Side-chain substitutions in a minibinder against ubiquitin-conjugating enzyme E2 W

The surface that the binder covers on ubiquitin-conjugating enzyme E2 W spans the enzyme's N-terminal helix, a second helix later in the chain and the neighbouring loops. The binder is a 73-residue miniprotein with two helices. All structures and outcomes described here are predicted by computation, and none comes from an experiment.

Target sequence: MSDAATRRLMKELAQLKSEAPEGLLVDNTSTSNDLKQWKIGVVGAEGTLYAGEVFMLQFTFGPQYPFNSPEVMFVGETIPAHPHIYSNGHICLSILSDDWTPALSVQSVCLSILSMLSSSKEKKHPIDDAIYVRTCSKNPSKTRWWFHDDSV

Starting binder sequence: QKKKKKLSDEAIDELFAEMDELQSPLIRLLQRLLRAAAGGGSSASFAKAFRELRRLLREERREFRERIRRAQQ

In silico complex, binder last:
Amino acid sequence: MSDAATRRLMKELAQLKSEAPEGLLVDNTSTSNDLKQWKIGVVGAEGTLYAGEVFMLQFTFGPQYPFNSPEVMFVGETIPAHPHIYSNGHICLSILSDDWTPALSVQSVCLSILSMLSSSKEKKHPIDDAIYVRTCSKNPSKTRWWFHDDSV
Amino acid sequence: QKKKKKLSDEAIDELFAEMDELQSPLIRLLQRLLRAAAGGGSSASFAKAFRELRRLLREERREFRERIRRAQQ
């Protein structure tokens, strides 16, 4: 982990602990013990298909964060069924790959994912889920296509 | 002075301060998107808002790359 990455992550952690946005569950243990990997809970917003459901996001930060995107995926027993979320927890969201900028943060990524969940009218994994899960890279940042030019 | 191939701690701090200023508009937009989706807004209005978010992010990425180039020269 580079010195710049460490300084950025310490700042983001302080902001999350003091001003956690609605719908985020920040656990001091999971973020204080390992700056390279954070687990953050997200709670489905009221009025959506996921209202009150709790999901776990895992962020893995490389040495060039925030200049490179973190690796972000859902983990644990509960993976949301969503047209942009694969059953192995990989997320099809362009800001996690080609559209990443250092102005984004853990907070903004979580809000983006919550907004994506909240926008769905159906609980289904992507149509290519079975093939993707069998053939994909273990690196979730390789999951990039859905939000480019197709619909959103 | 300074050698432009390596960023000083001061240059890194200044770059992060500039990025922090750009974060506020993005966070406000994302909070509006979340509230609109949670309020049962139309899928068409959400799709439009998400396209505007992507446009903003592409502009931010271009500005960020430019700032890095200048800081390294």

Each mutant carries binder substitutions chosen by a script and is compared with the design it is made from, the best so far, called the reference. The starting binder is the first reference.

D13I replaces an aspartate in the binder's first helix that forms a salt bridge with target R7. The predicted effect is negative. The mutant has no reliable placement on the target, but losing the charge pair is a plausible cause.

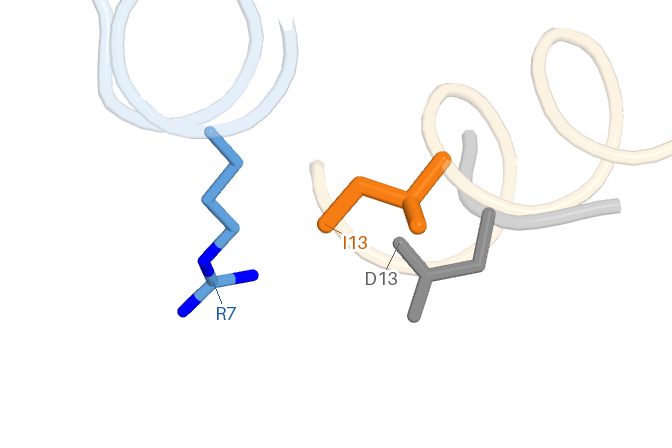
D13I beside target R7, with the old side chain in gray, the new one in orange and the target residue in blue. Here and below, any dashes link polar atoms that lie close in one sampled model; the text goes by what most predictions agree on, which may be fewer bonds.

S8T+M19I+Q31R changes a loop serine without lasting contacts, a first-helix methionine against target P102 and A103, and a glutamine that grazes target L111. The mutant comes out ahead in the prediction and becomes the reference. I19 lies against target F67 and P102, T8 stays free and R31 makes only glancing contacts. Isoleucine may suit this nonpolar patch, although its contribution is not isolated.

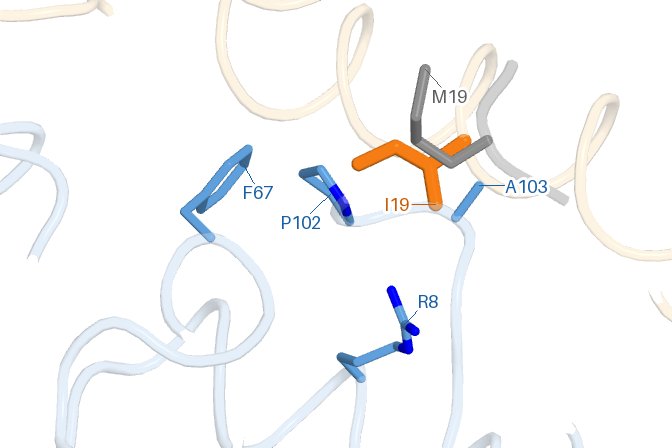
M19I with target R8, F67, P102 and A103.

F16L+R61K+F64H involves both helices. F16 rests on target A4, R8, P66 and F67, R61 engages target D98, D99 and T101, and F64 covers target P102. The combination is predicted to weaken binding greatly. No dependable pose emerges, so the loss of two phenyl rings is only a possible explanation.

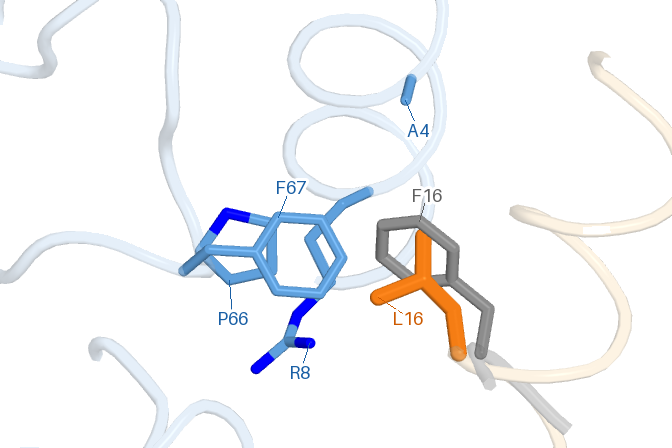
F16L with target A4, R8, P66 and F67.

I27T alters a first-helix isoleucine seated against target Q107, S108 and L111. It comes out behind in the prediction. Threonine only brushes those residues, suggesting that it is too small to fill the space.

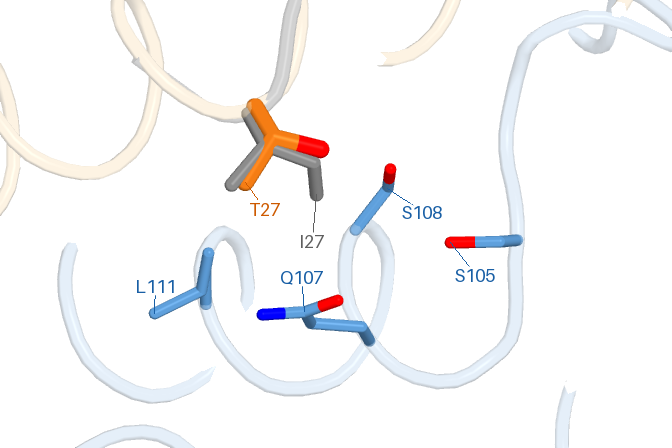
I27T with target S105, Q107, S108 and L111.

D13E+L57V+I68V lengthens the partner of target R7 and shortens two second-helix residues: L57, which touches target L104, and I68, which has no stable contact here. The predicted effect is strongly negative. The binding mode is uncertain, so contacts cannot explain the result.

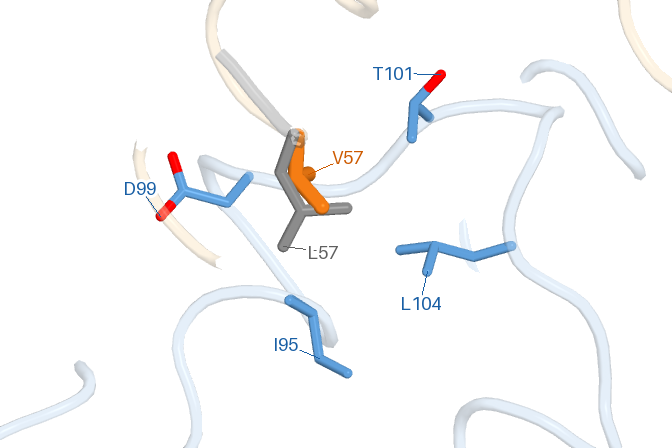
L57V with target I95, D99, T101 and L104.

E60M replaces a second-helix glutamate that lies against target T101 and hydrogen bonds to it. The substitution is predicted to strengthen binding and is carried forward. Methionine still touches T101, without the hydrogen bond. Elsewhere, binder R61 loses its salt bridge and binder Q23 its hydrogen bond to target A103. The contacts offer no clear reason for the gain, which may come from removing a negative charge near target D98 and D99.

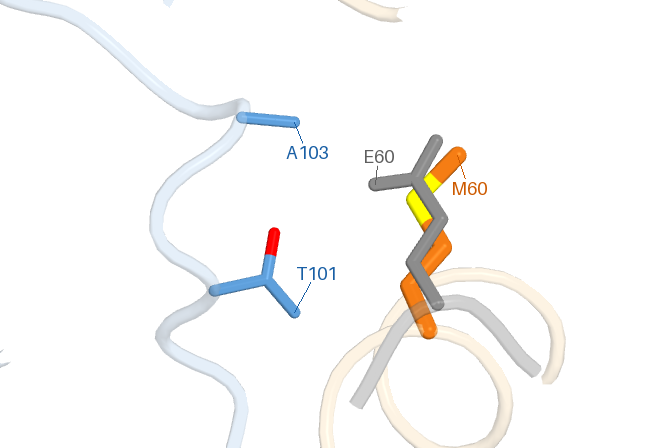
E60M with target T101 and A103.

I19W+L26Y+I27H puts rings at three first-helix positions. I19 contacts target F67 and P102, L26 target A103 and L104, and I27 target Q107, S108 and L111. Predicted binding is about unchanged, and the reference stays. The binder shifts, with W19 reaching target R8, E12, Q15 and S105, Y26 keeping L104, and H27 adding a hydrogen bond to S108. These gains may be offset by losses such as the salt bridge from binder D20 to target K11.

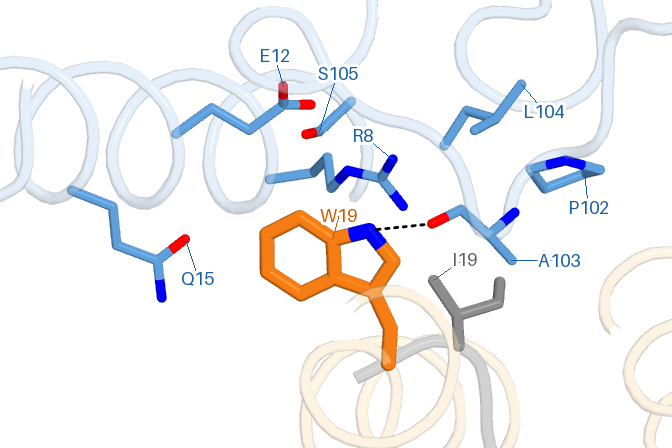
I19W with target R8, E12, Q15, P102 and S105.

A37N enlarges a first-helix alanine that sits against target S118 and S119. The mutant falls far behind in the prediction. Asparagine hydrogen bonds to target S115 and keeps S118 but loses S119. The new bonds probably cannot repay the cost of fitting a larger polar group into a close approach.

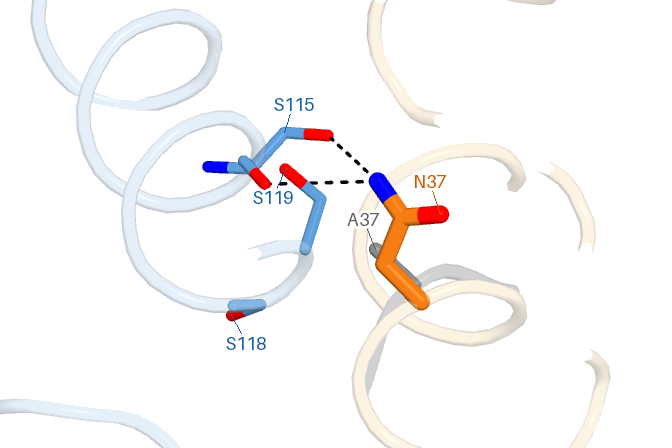
A37N with target S115, S118 and S119.

L26R+F64L+R65E changes a leucine on target A103 and L104, the phenylalanine on target P102, and an arginine with no persistent partner. Binding is predicted to weaken sharply, and the complex cannot be modelled with confidence. A charge facing the nonpolar loop at binder position 26 is one possible cause.

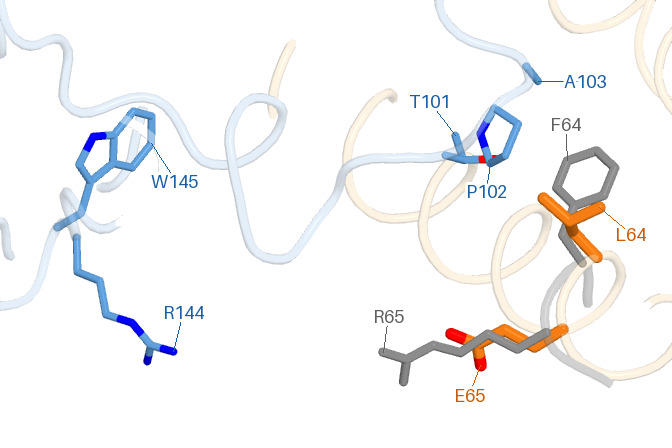
F64L and R65E with target T101, P102, A103, R144 and W145.

R61K exchanges an arginine that hydrogen bonds to the backbone of target D98 and leans on target T101. The predicted effect is neutral, and the reference is retained. Lysine keeps the hydrogen bond but not the T101 contact, which therefore seems dispensable.

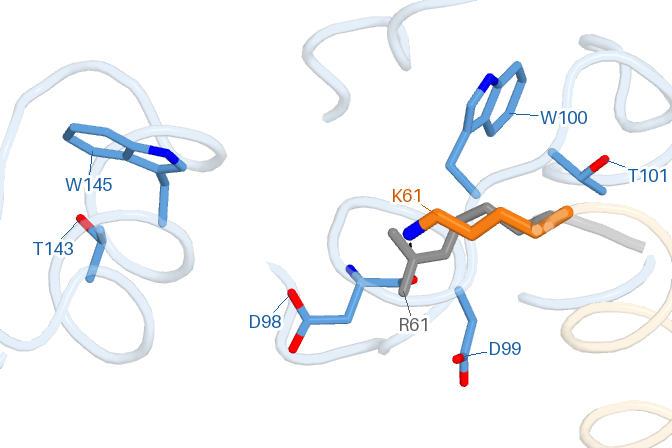
R61K with target D98, D99, W100 and T101.

R54M+M60N+R61K alters the second helix, where R54 forms a salt bridge with target D99, M60 touches target T101, and R61 meets target D98 and T101. The predicted effect is positive, and all three substitutions enter the reference. M54 now lies against target F147, N60 keeps T101 and K61 keeps the D98 bond. Binder I12 and F16 also gain contacts on the target's N-terminal helix. Since R61K alone is neutral, the benefit probably involves position 54 or 60.

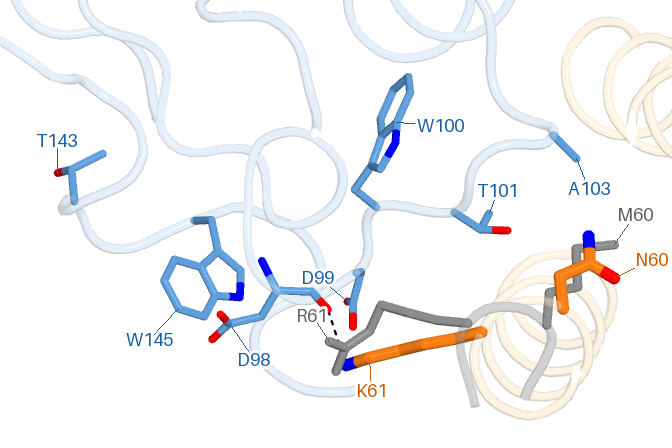
R61K and M60N with target D98, D99, W100, T101 and A103.

F16L, now alone, replaces the ring that contacts target A4, R7, R8, P66 and F67. It is predicted to weaken binding. Leucine reaches only P66 and F67, and binder D20 loses its salt bridge to target R8. The larger ring appears to span the gap between the target's helix and loop.

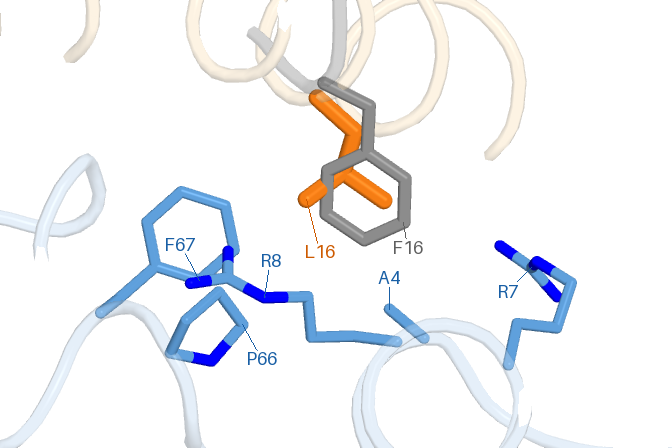
F16L with target A4, R7, R8, P66 and F67.

D9E+L30A+L57V changes an aspartate with no regular partner, a first-helix leucine on target S108, L111 and S112, and the leucine on target L104. The mutant comes out behind in the prediction. A30 loses S112, and V57 meets target D99 instead of L104, so reduced nonpolar packing is a likely cause.

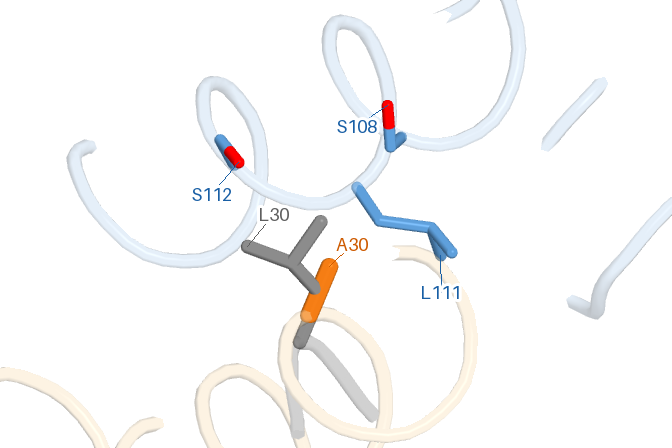
L30A with target S108, L111 and S112.

L15I+L30A+L57V shortens the same two leucines and also alters L15, which touches target F67. The predicted effect is negative. I15 keeps F67, while A30 and V57 lose the same contacts as before. The repetition points to the shared pair without separating its members.

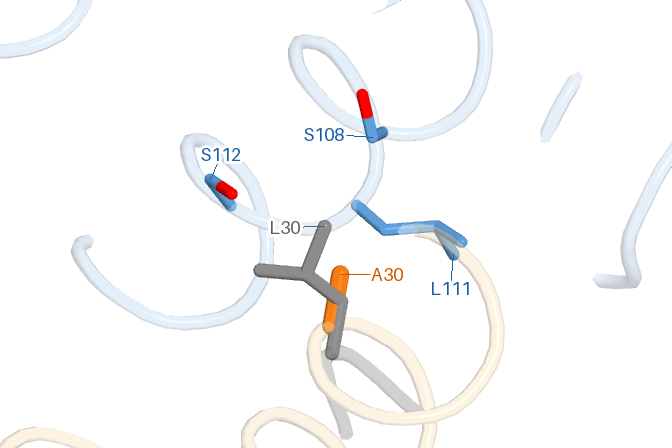
L30A beside target S108, L111 and S112.

F16L+L30A+L57V joins that pair to replacement of the ring lying between the target's N-terminal helix and F67. This mutant comes out far behind in the prediction. L16 loses target R7 and R8, A30 retains only target L111, and V57 again meets target D99. Packing losses at separate sites seem to accumulate.

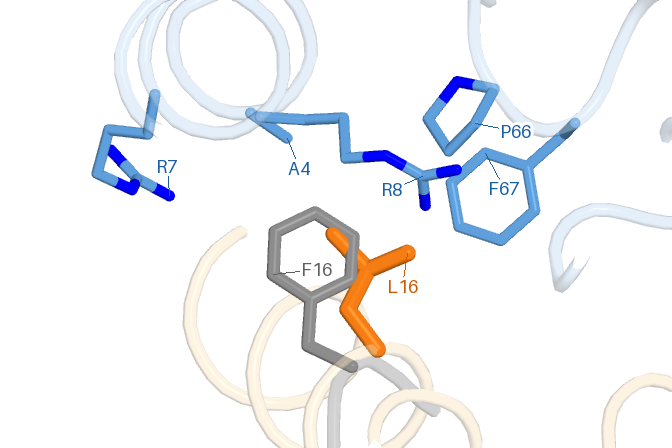
F16L beside target A4, R7, R8, P66 and F67.

I19K+D20L+L30I changes the isoleucine on target R8, P102 and A103, the aspartate paired with target R8 and K11, and the leucine on target S108, L111 and S112. The predicted effect is large and negative, with no trustworthy pose. Adding a positive charge and removing a negative one beside a basic helix plausibly causes repulsion.

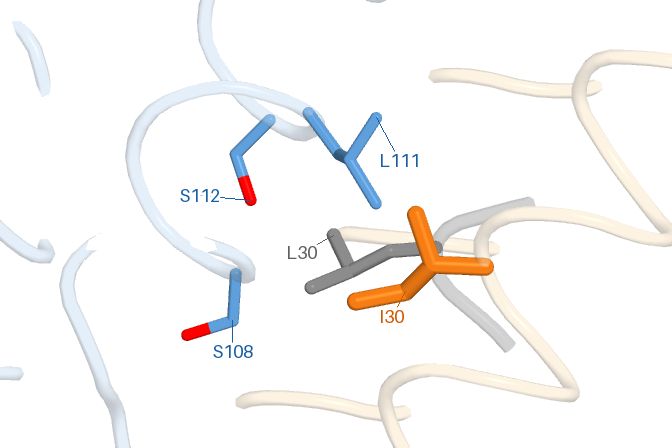
L30I with target S108, L111 and S112.

K4A+I19E+L26F alters a loop lysine without stable contacts, the same isoleucine, and a leucine on target A103. It is predicted to weaken binding substantially, and its placement is unresolved. Glutamate may fit poorly against target P102 and A103, though the other substitutions could contribute.

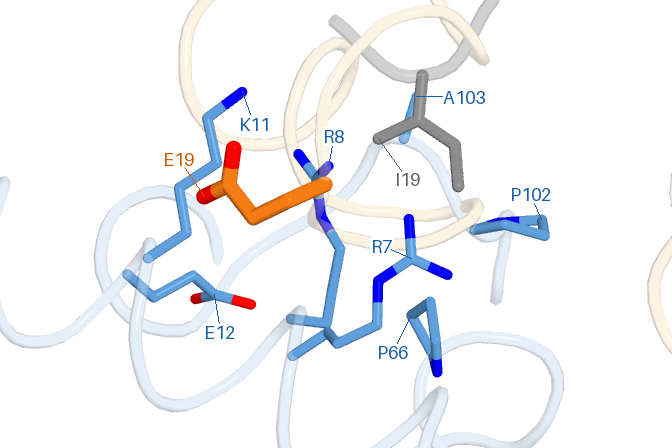
I19E, laid onto the reference's pose, with target R7, R8, K11, P102 and A103.

Q23I replaces a first-helix glutamine that rests on target A103 and hydrogen bonds to its backbone. The prediction puts the mutant far behind. Isoleucine keeps the contact but cannot form the bond, and binder I12, F16 and I19 lose contacts on the target's N-terminal helix. Glutamine may help to seat the binder, although E60M comes out ahead without this bond, so side-chain shape may matter too.

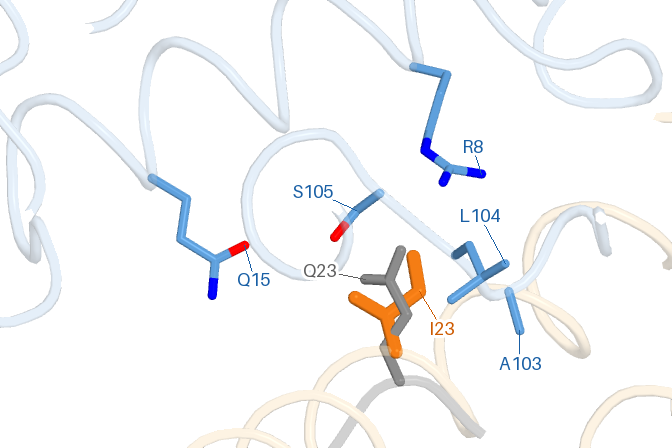
Q23I with target R8, Q15, A103, L104 and S105.

The best design overall is S8T+M19I+Q31R+R54M+M60N+R61K. It comes out far ahead of the starting binder in the prediction, and its interface is modelled with confidence.

Final binder sequence: QKKKKKLTDEAIDELFAEIDELQSPLIRLLRRLLRAAAGGGSSASFAKAFRELMRLLRENKREFRERIRRAQQ

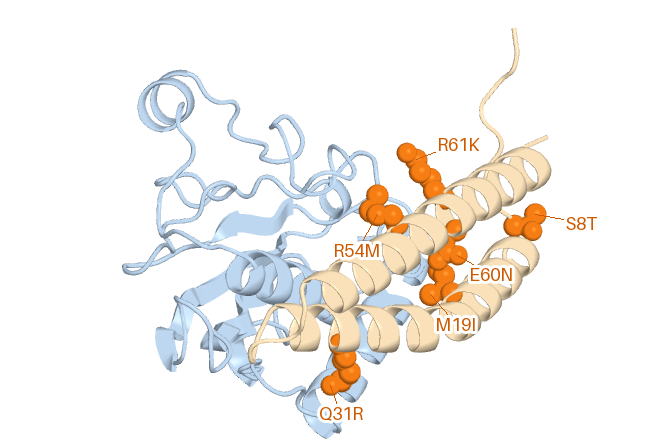
The final complex, with the target in pale blue, the binder in pale orange and side chains that differ from the start as orange spheres.

On the binder's first helix, the predictions favor an aromatic ring at position 16, between the target's N-terminal helix and F67, flanked by aspartates at 13 and 20 facing target R7, R8 and K11. They also favor glutamine at 23 against target A103, a side chain larger than threonine at 27 against target L111, and a small alanine at 37 against target S118 and S119. Single substitutions support all of these except position 20. Combined substitutions suggest, less firmly, uncharged residues at 19 and 26 and leucine at 30.

On the second helix, the predictions favor a neutral residue at 60 beside target T101 and accept either arginine or lysine at 61 for the backbone of target D98. The best design also places M54 on target F147, L57 on target L104 and F64 on target P102, although none is tested alone. The changes to avoid are those that shrink the nonpolar contacts, put a charge against the target's P102 to L104 loop, or remove the acidic partners of its basic helix. An added hydrogen bond does not by itself improve predicted binding.